The surface our binder covers is a patch of beta strands and neighbouring loops on a Streptomyces thioesterase, including the very start of the chain. It mixes hydrophobic side chains with polar and acidic ones.

Here is the target: MTFFTFECPIRWSDMDANGHVNNAVYARYLEETRVNMFADLVPSDPQERLRQNFVVSEQTMKFLQPLVYRTEPVAIVARVTGMKAVSFSLECEIQDDQATYLKASTLMAAYDSTQGRVRRLTAAERDSLSRFTECRDSLAA

And here is the starting binder, a nanobody: QVQLQESGGGLVQAGGSLRLSCAASGSSFSRYVIGWYRQAPGKQREFVAISLVNTTYYAGSVKGRFTISRDNAKNTVYLQMNSLEPEDTAVYYCNVNRGRNQYWGQGTQVTVSA

The predicted pose of the binder on its target:
Amino acid sequence: MTFFTFECPIRWSDMDANGHVNNAVYARYLEETRVNMFADLVPSDPQERLRQNFVVSEQTMKFLQPLVYRTEPVAIVARVTGMKAVSFSLECEIQDDQATYLKASTLMAAYDSTQGRVRRLTAAERDSLSRFTECRDSLAA
Amino acid sequence: QVQLQESGGGLVQAGGSLRLSCAASGSSFSRYVIGWYRQAPGKQREFVAISLVNTTYYAGSVKGRFTISRDNAKNTVYLQMNSLEPEDTAVYYCNVNRGRNQYWGQGTQVTVSA
Repeated sequence: MTFFTFECPIRWSDMDANGHVNNAVYARYLEETRVNMFADLVPSDPQERLRQNFVVSEQTMKFLQPLVYRTEPVAIVARVTGMKAVSFSLECEIQDDQATYLKASTLMAAYDSTQGRVRRLTAAERDSLSRFTECRDSLAA
Repeated sequence: QVQLQESGGGLVQAGGSLRLSCAASGSSFSRYVIGWYRQAPGKQREFVAISLVNTTYYAGSVKGRFTISRDNAKNTVYLQMNSLEPEDTAVYYCNVNRGRNQYWGQGTQVTVSA
């Protein structure tokens, strides 16, 4: 079982009138995590980026403790929990040494934006994602 | 760059205890995902225990017997192994994840005799 880790800054403007990070902002933190996790898969050609896109198909968030602005980043840890021909699942936790603030499950679909349809994961995408899976695939060292 | 050195392995009777240590050089552990893995002869490497920043996970076969802990001041992670069984015989590896990078130790042998 191998995790991707991301140090996510909290912005003062992420706070809402209740004095906590707004629930909708957590989706942005999760997106920032995915962008960094998959940075090696972004094609240099902008047209190819549109053909090799990913979209969120489903996302579930469990809010465990309120997160408040501070200057220290929060840690986000992510792992791949399932992989199919056209999709994969992520599990994420947002935490620091004090608490776990959020747990999330995200279903990602491989997507061709130029054709507006779901596509198969490439071999390179499968290889990159397998580095963060729970099982035998992470032990290919 | 992180270099990892495991220690504390050895021969022990069933029911006994060992404490494994993994010392890091080069970088601080404080915000890293740290884990213990093991590989028995002829088997695939499997996770044993993983410490996230605030959360721990254990393989079902070791839950309640093994405890992962860390000392960030010493850049060291531990695996306390109690109630050892012959099935726990394996090479135990320390692993550290940072971002997309993984670092592995060389392993330490644990042998549990009946």

Nothing is measured in a lab: every structure and outcome is a computed prediction. Numbering runs sequentially along each chain, without an antibody scheme.

At the outset, the binder's CDR2 lies across target F3, E93 and Q95, CDR1 pairs with target E7, and CDR3 reaches target D40. We compare each mutant with the parent sequence, meaning the best design so far.

We begin in CDR3 with G99S, and the predicted effect is negative. The glycine backbone hydrogen-bonds to target T5. With serine, the binder cannot be placed reliably, so there are no new contacts to explain the loss.

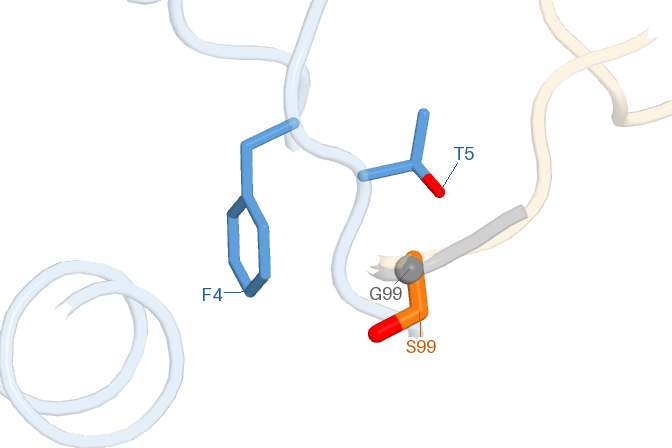
G99S beside target F4 and T5, with the old side chain gray, the new one orange and target residues blue. Here and below, any dashes link polar atoms that lie close in one sampled model; the description keeps to bonds found in a majority of the models.

T55D, in CDR2, is predicted to bind more weakly. The threonine hydrogen-bonds to target E93, so aspartate may put one negative charge against another, though the mutant's pose is too uncertain to confirm this.

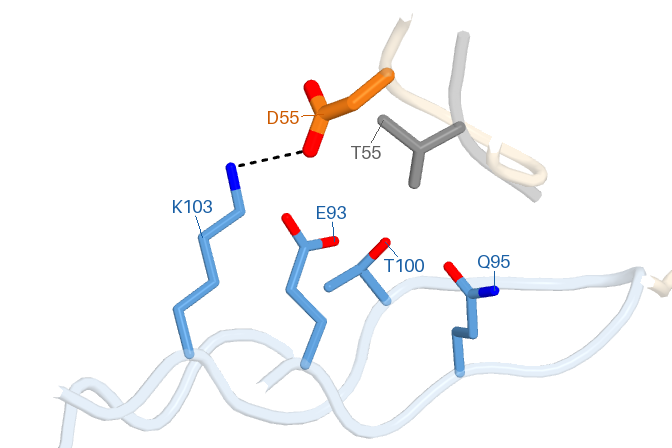
T55D near target E93, Q95, T100 and K103.

Now take L52Q and Y57F in CDR2 with R100H and Q102V in CDR3. This mutant underperforms in silico, with no dependable pose. In the parent sequence, L52 and Y57 rest on target F3, Y57 hydrogen-bonds to target E93, R100 forms a salt bridge with target D40, and Q102 touches target T2. Disturbing any of these could matter.

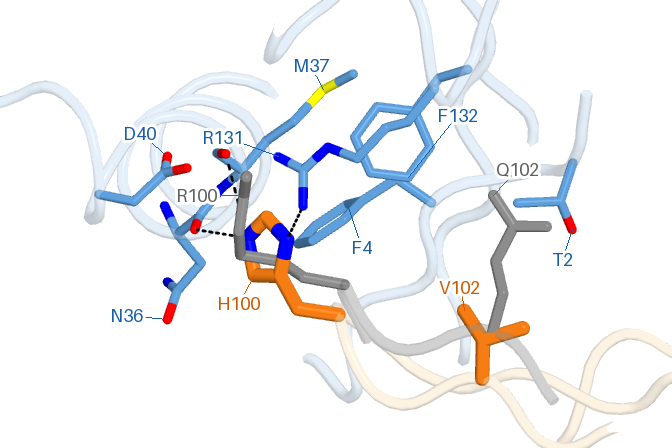
R100H and Q102V, with target residues including T2, F4 and D40.

I50V, in CDR2, is predicted to stabilize the complex. Isoleucine touches target M1 and F3, while the smaller valine keeps only F3. Meanwhile, binder Y37 settles against target M1, binder Y57 against target E93, and binder N54 hydrogen-bonds to target T100. Perhaps trimming a methyl group lets the neighbours seat better. We carry V50 forward.

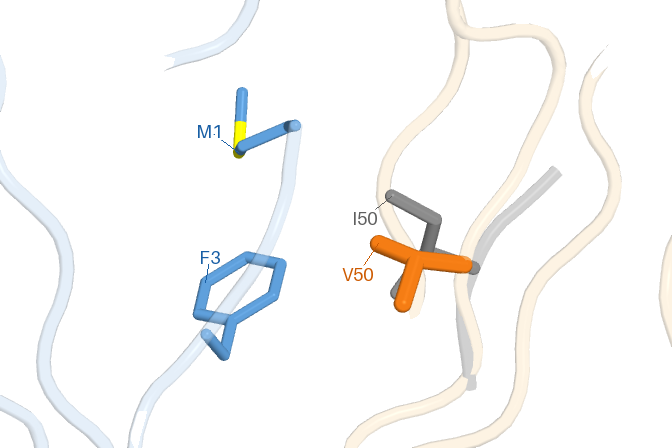
I50V next to target M1 and F3.

Back in CDR3, G99R is expected to reduce affinity. The backbone hydrogen bonding to target T5 survives, but binder R31 loses its salt bridge to target E7, and the new contacts of binder N54 and Y57 disappear. The long arginine may nudge the whole binder.

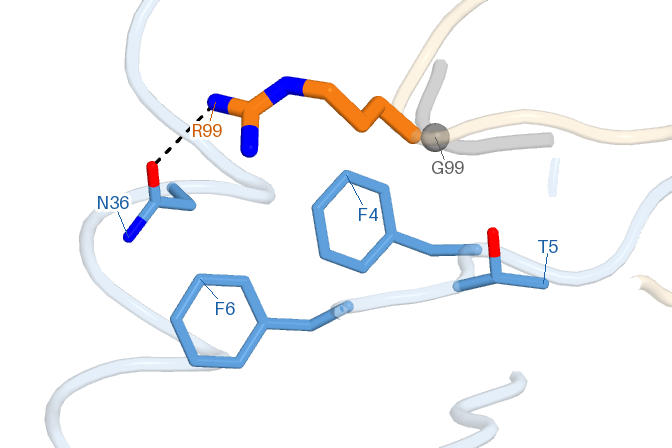
G99R among target F4, T5, F6 and N36.

In the same loop, N97Q outperforms the parent sequence in silico. Asparagine only grazes the target. Glutamine, one methylene longer, hydrogen-bonds to the backbone of target M1 and F3 and lies against T2, so reach is the likely advantage. Q97 stays.

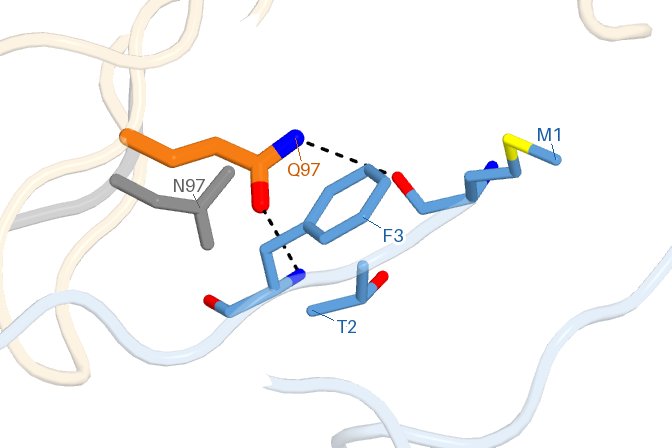
N97Q alongside target M1, T2 and F3.

Combining S28G and Y32M in CDR1 with V50I and Y57E in CDR2 leaves predicted affinity about the same. Neither CDR1 position holds a steady contact, and position 50 touches target F3 either way. Position 57 trades a hydrogen bond with target E93 for a salt bridge with target R79. Gains and losses may cancel, and we keep the parent sequence.

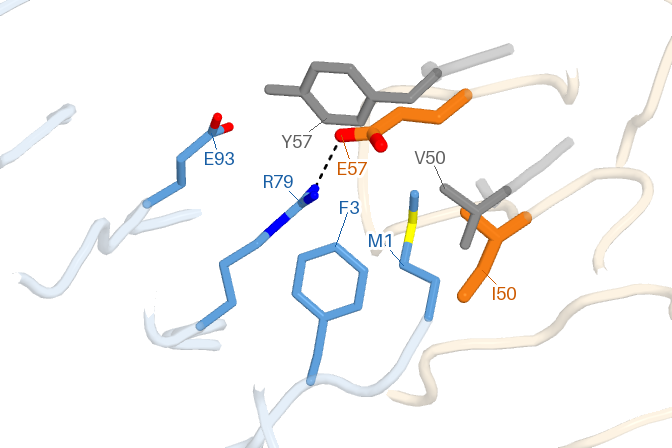
Y57E and V50I with target M1, F3, R79 and E93.

For R100K, in CDR3, the predicted effect is neutral. Lysine preserves the salt bridge to target D40 and the contact with target F4, suggesting that either positive side chain serves in this pose. Arginine remains.

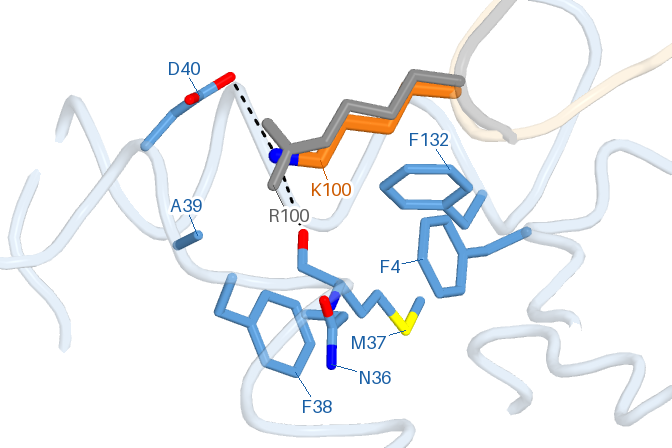
R100K facing target residues including F4, M37 and D40.

N54L, in CDR2, is predicted to destabilize the complex. Asparagine hydrogen-bonds to the backbone of target D96 and D97. Leucine keeps its own backbone bond to target Q95 and leans on target D97 and A99, but its side chain cannot hydrogen-bond. This target loop seems to prefer a polar partner, and N54 is retained.

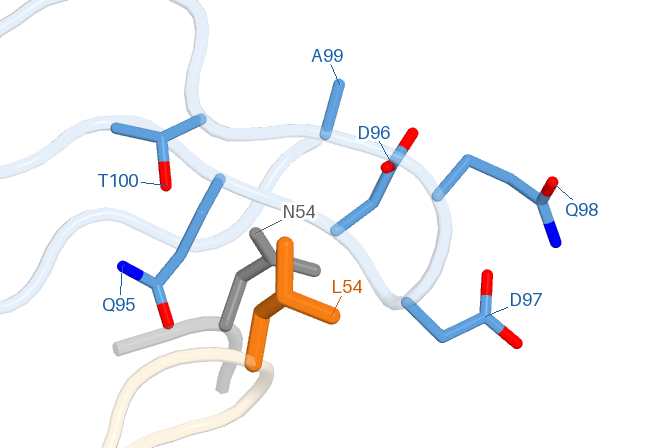
N54L against the target stretch from Q95 to T100.

Next door, V53I is predicted to bind more tightly. Both residues lie against target Q95 and D96 and make a backbone hydrogen bond to Q95, so the contacts do not explain the gain. The extra methyl may simply fill space better. I53 joins the parent sequence.

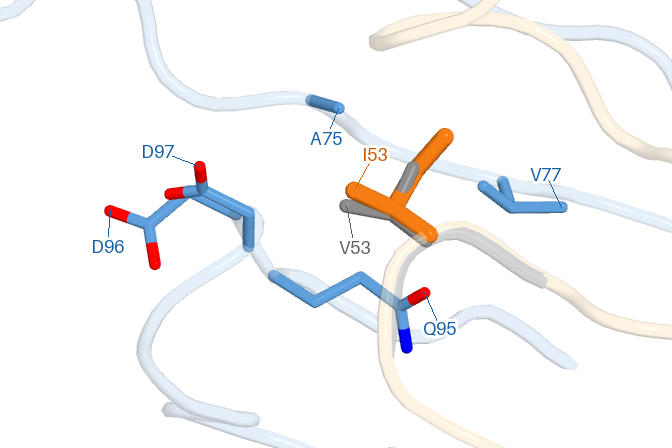
V53I near target A75, V77, Q95 and D96.

Now we combine V50I and L52F in CDR2 with G99L and R100E in CDR3. Together they are expected to enhance affinity, and the pose shifts. Where leucine 52 touches target F3, V77 and E93, phenylalanine spans F3, T5, A75 and V77, a largely hydrophobic patch suited to a broad ring, and its backbone bonds to target Q95. The restored I50 meets target T2 and F3, while binder positions 99 and 100 let go of the target, giving up the salt bridge to D40. Better CDR2 packing may outweigh that loss, but no single substitution can take the credit. All four carry forward.

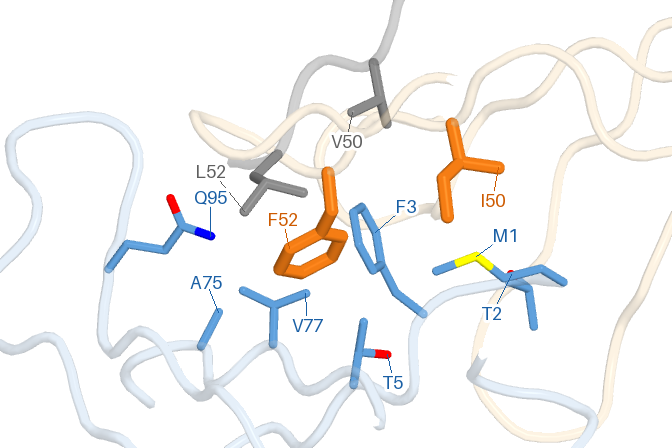
L52F and V50I with target residues including F3, T5, A75 and V77.

With I34V in CDR1, F52L and I53V in CDR2, and R98I in CDR3, the predicted effect is strongly negative. The pose moves again. Position 52 loses target T5, A75 and the bond to Q95, and position 53 loses target D96. Binder positions 34 and 98 have little or no contact either way, so the smaller CDR2 side chains are plausible culprits, though they are not isolated here.

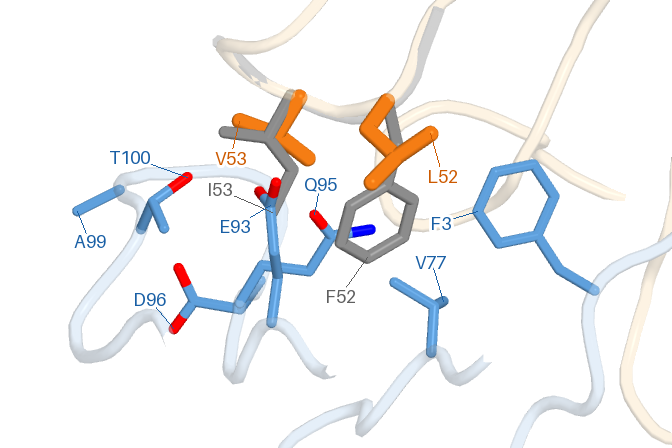
F52L and I53V near target F3, V77, Q95 and D96, with the old binder laid onto the new pose.

A mutant carrying R31L in CDR1 and I50Q, F52S and Y58E in CDR2 is predicted to bind far more weakly, and has no trustworthy placement. It removes the charge that pairs with target E7 and turns two hydrophobic partners of target F3 polar. Binder Y58 only brushes target E134, though glutamate might be repelled there. We cannot apportion the blame.

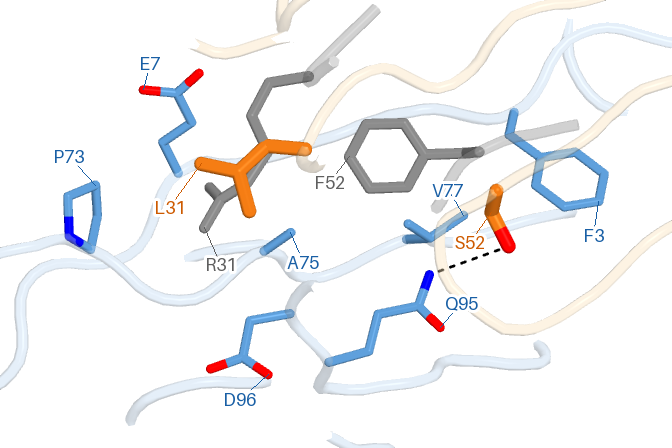
F52S and R31L with target residues including F3, E7, A75 and V77.

V33A, in CDR1, underperforms in silico. Valine presses against target F3, whereas alanine scarcely reaches T2 and F3, probably leaving the ring less well covered. We keep valine.

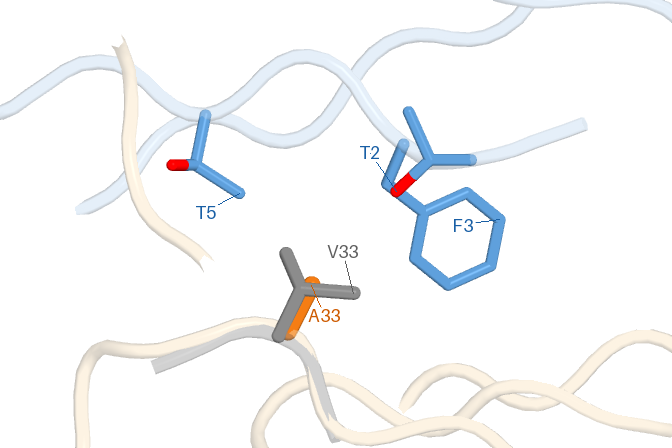
V33A beside target T2, F3 and T5.

I53N, in CDR2, is expected to reduce affinity sharply. Asparagine hydrogen-bonds to target Q95 and still touches D96, and binder R98 gains a salt bridge to target E7. But the packing against Q95 goes, as do binder F52's backbone bond to it and binder R31's contact with target A75. New polar contacts apparently cannot replace the isoleucine's fit, so I53 stays.

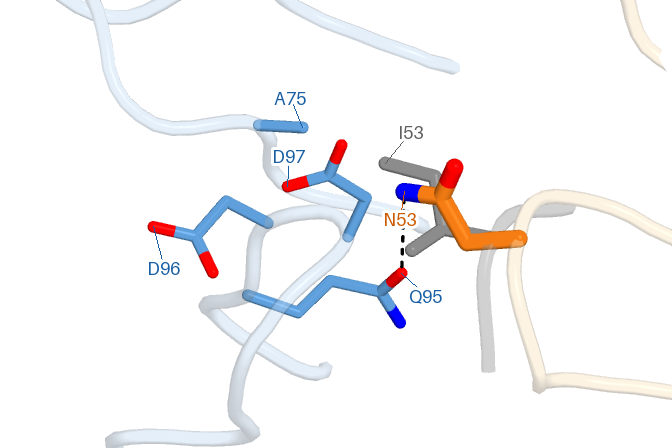
I53N among target A75, Q95, D96 and D97.

The best design overall therefore carries L52F, V53I, N97Q, G99L and R100E, with position 50 back at isoleucine. Its interface is modelled with confidence, and it far outperforms the starting nanobody in silico.

Here is its sequence: QVQLQESGGGLVQAGGSLRLSCAASGSSFSRYVIGWYRQAPGKQREFVAISFINTTYYAGSVKGRFTISRDNAKNTVYLQMNSLEPEDTAVYYCNVQRLENQYWGQGTQVTVSA

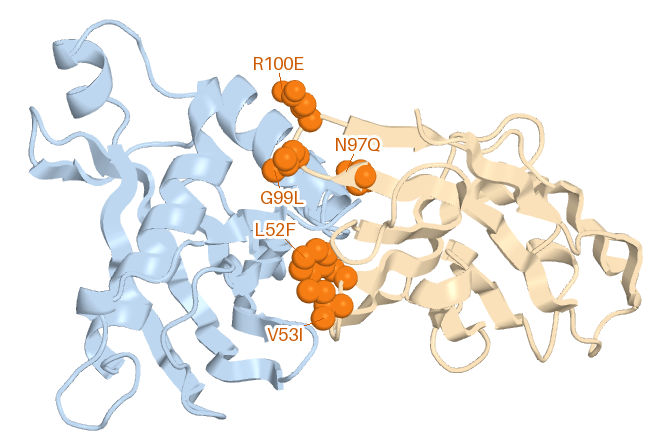
The whole final complex, with the target pale blue, the binder pale orange and side chains that differ from the start as orange spheres.

So what does this target want? The predictions favor hydrophobic cover over target F3 and nearby A75 and V77, supplied by binder V33, I50 and F52 with help from T55 and Y57. At position 50, valine wins as a lone substitution, but isoleucine serves in the best combination. Beside target Q95 and D96, they favor isoleucine at binder position 53 and a hydrogen-bonding asparagine at 54. Binder Q97 provides the polar reach to the target's N-terminus, and binder R31 a positive partner for target E7, while the salt bridge to target D40 appears dispensable in the shifted pose.

The predictions argue against shrinking binder positions 33 or 53, making 53 polar, putting leucine at 54, or placing aspartate at 55 near target E93. Serine and arginine at 99 fare poorly on their own, as do the combinations that put a polar residue at 52.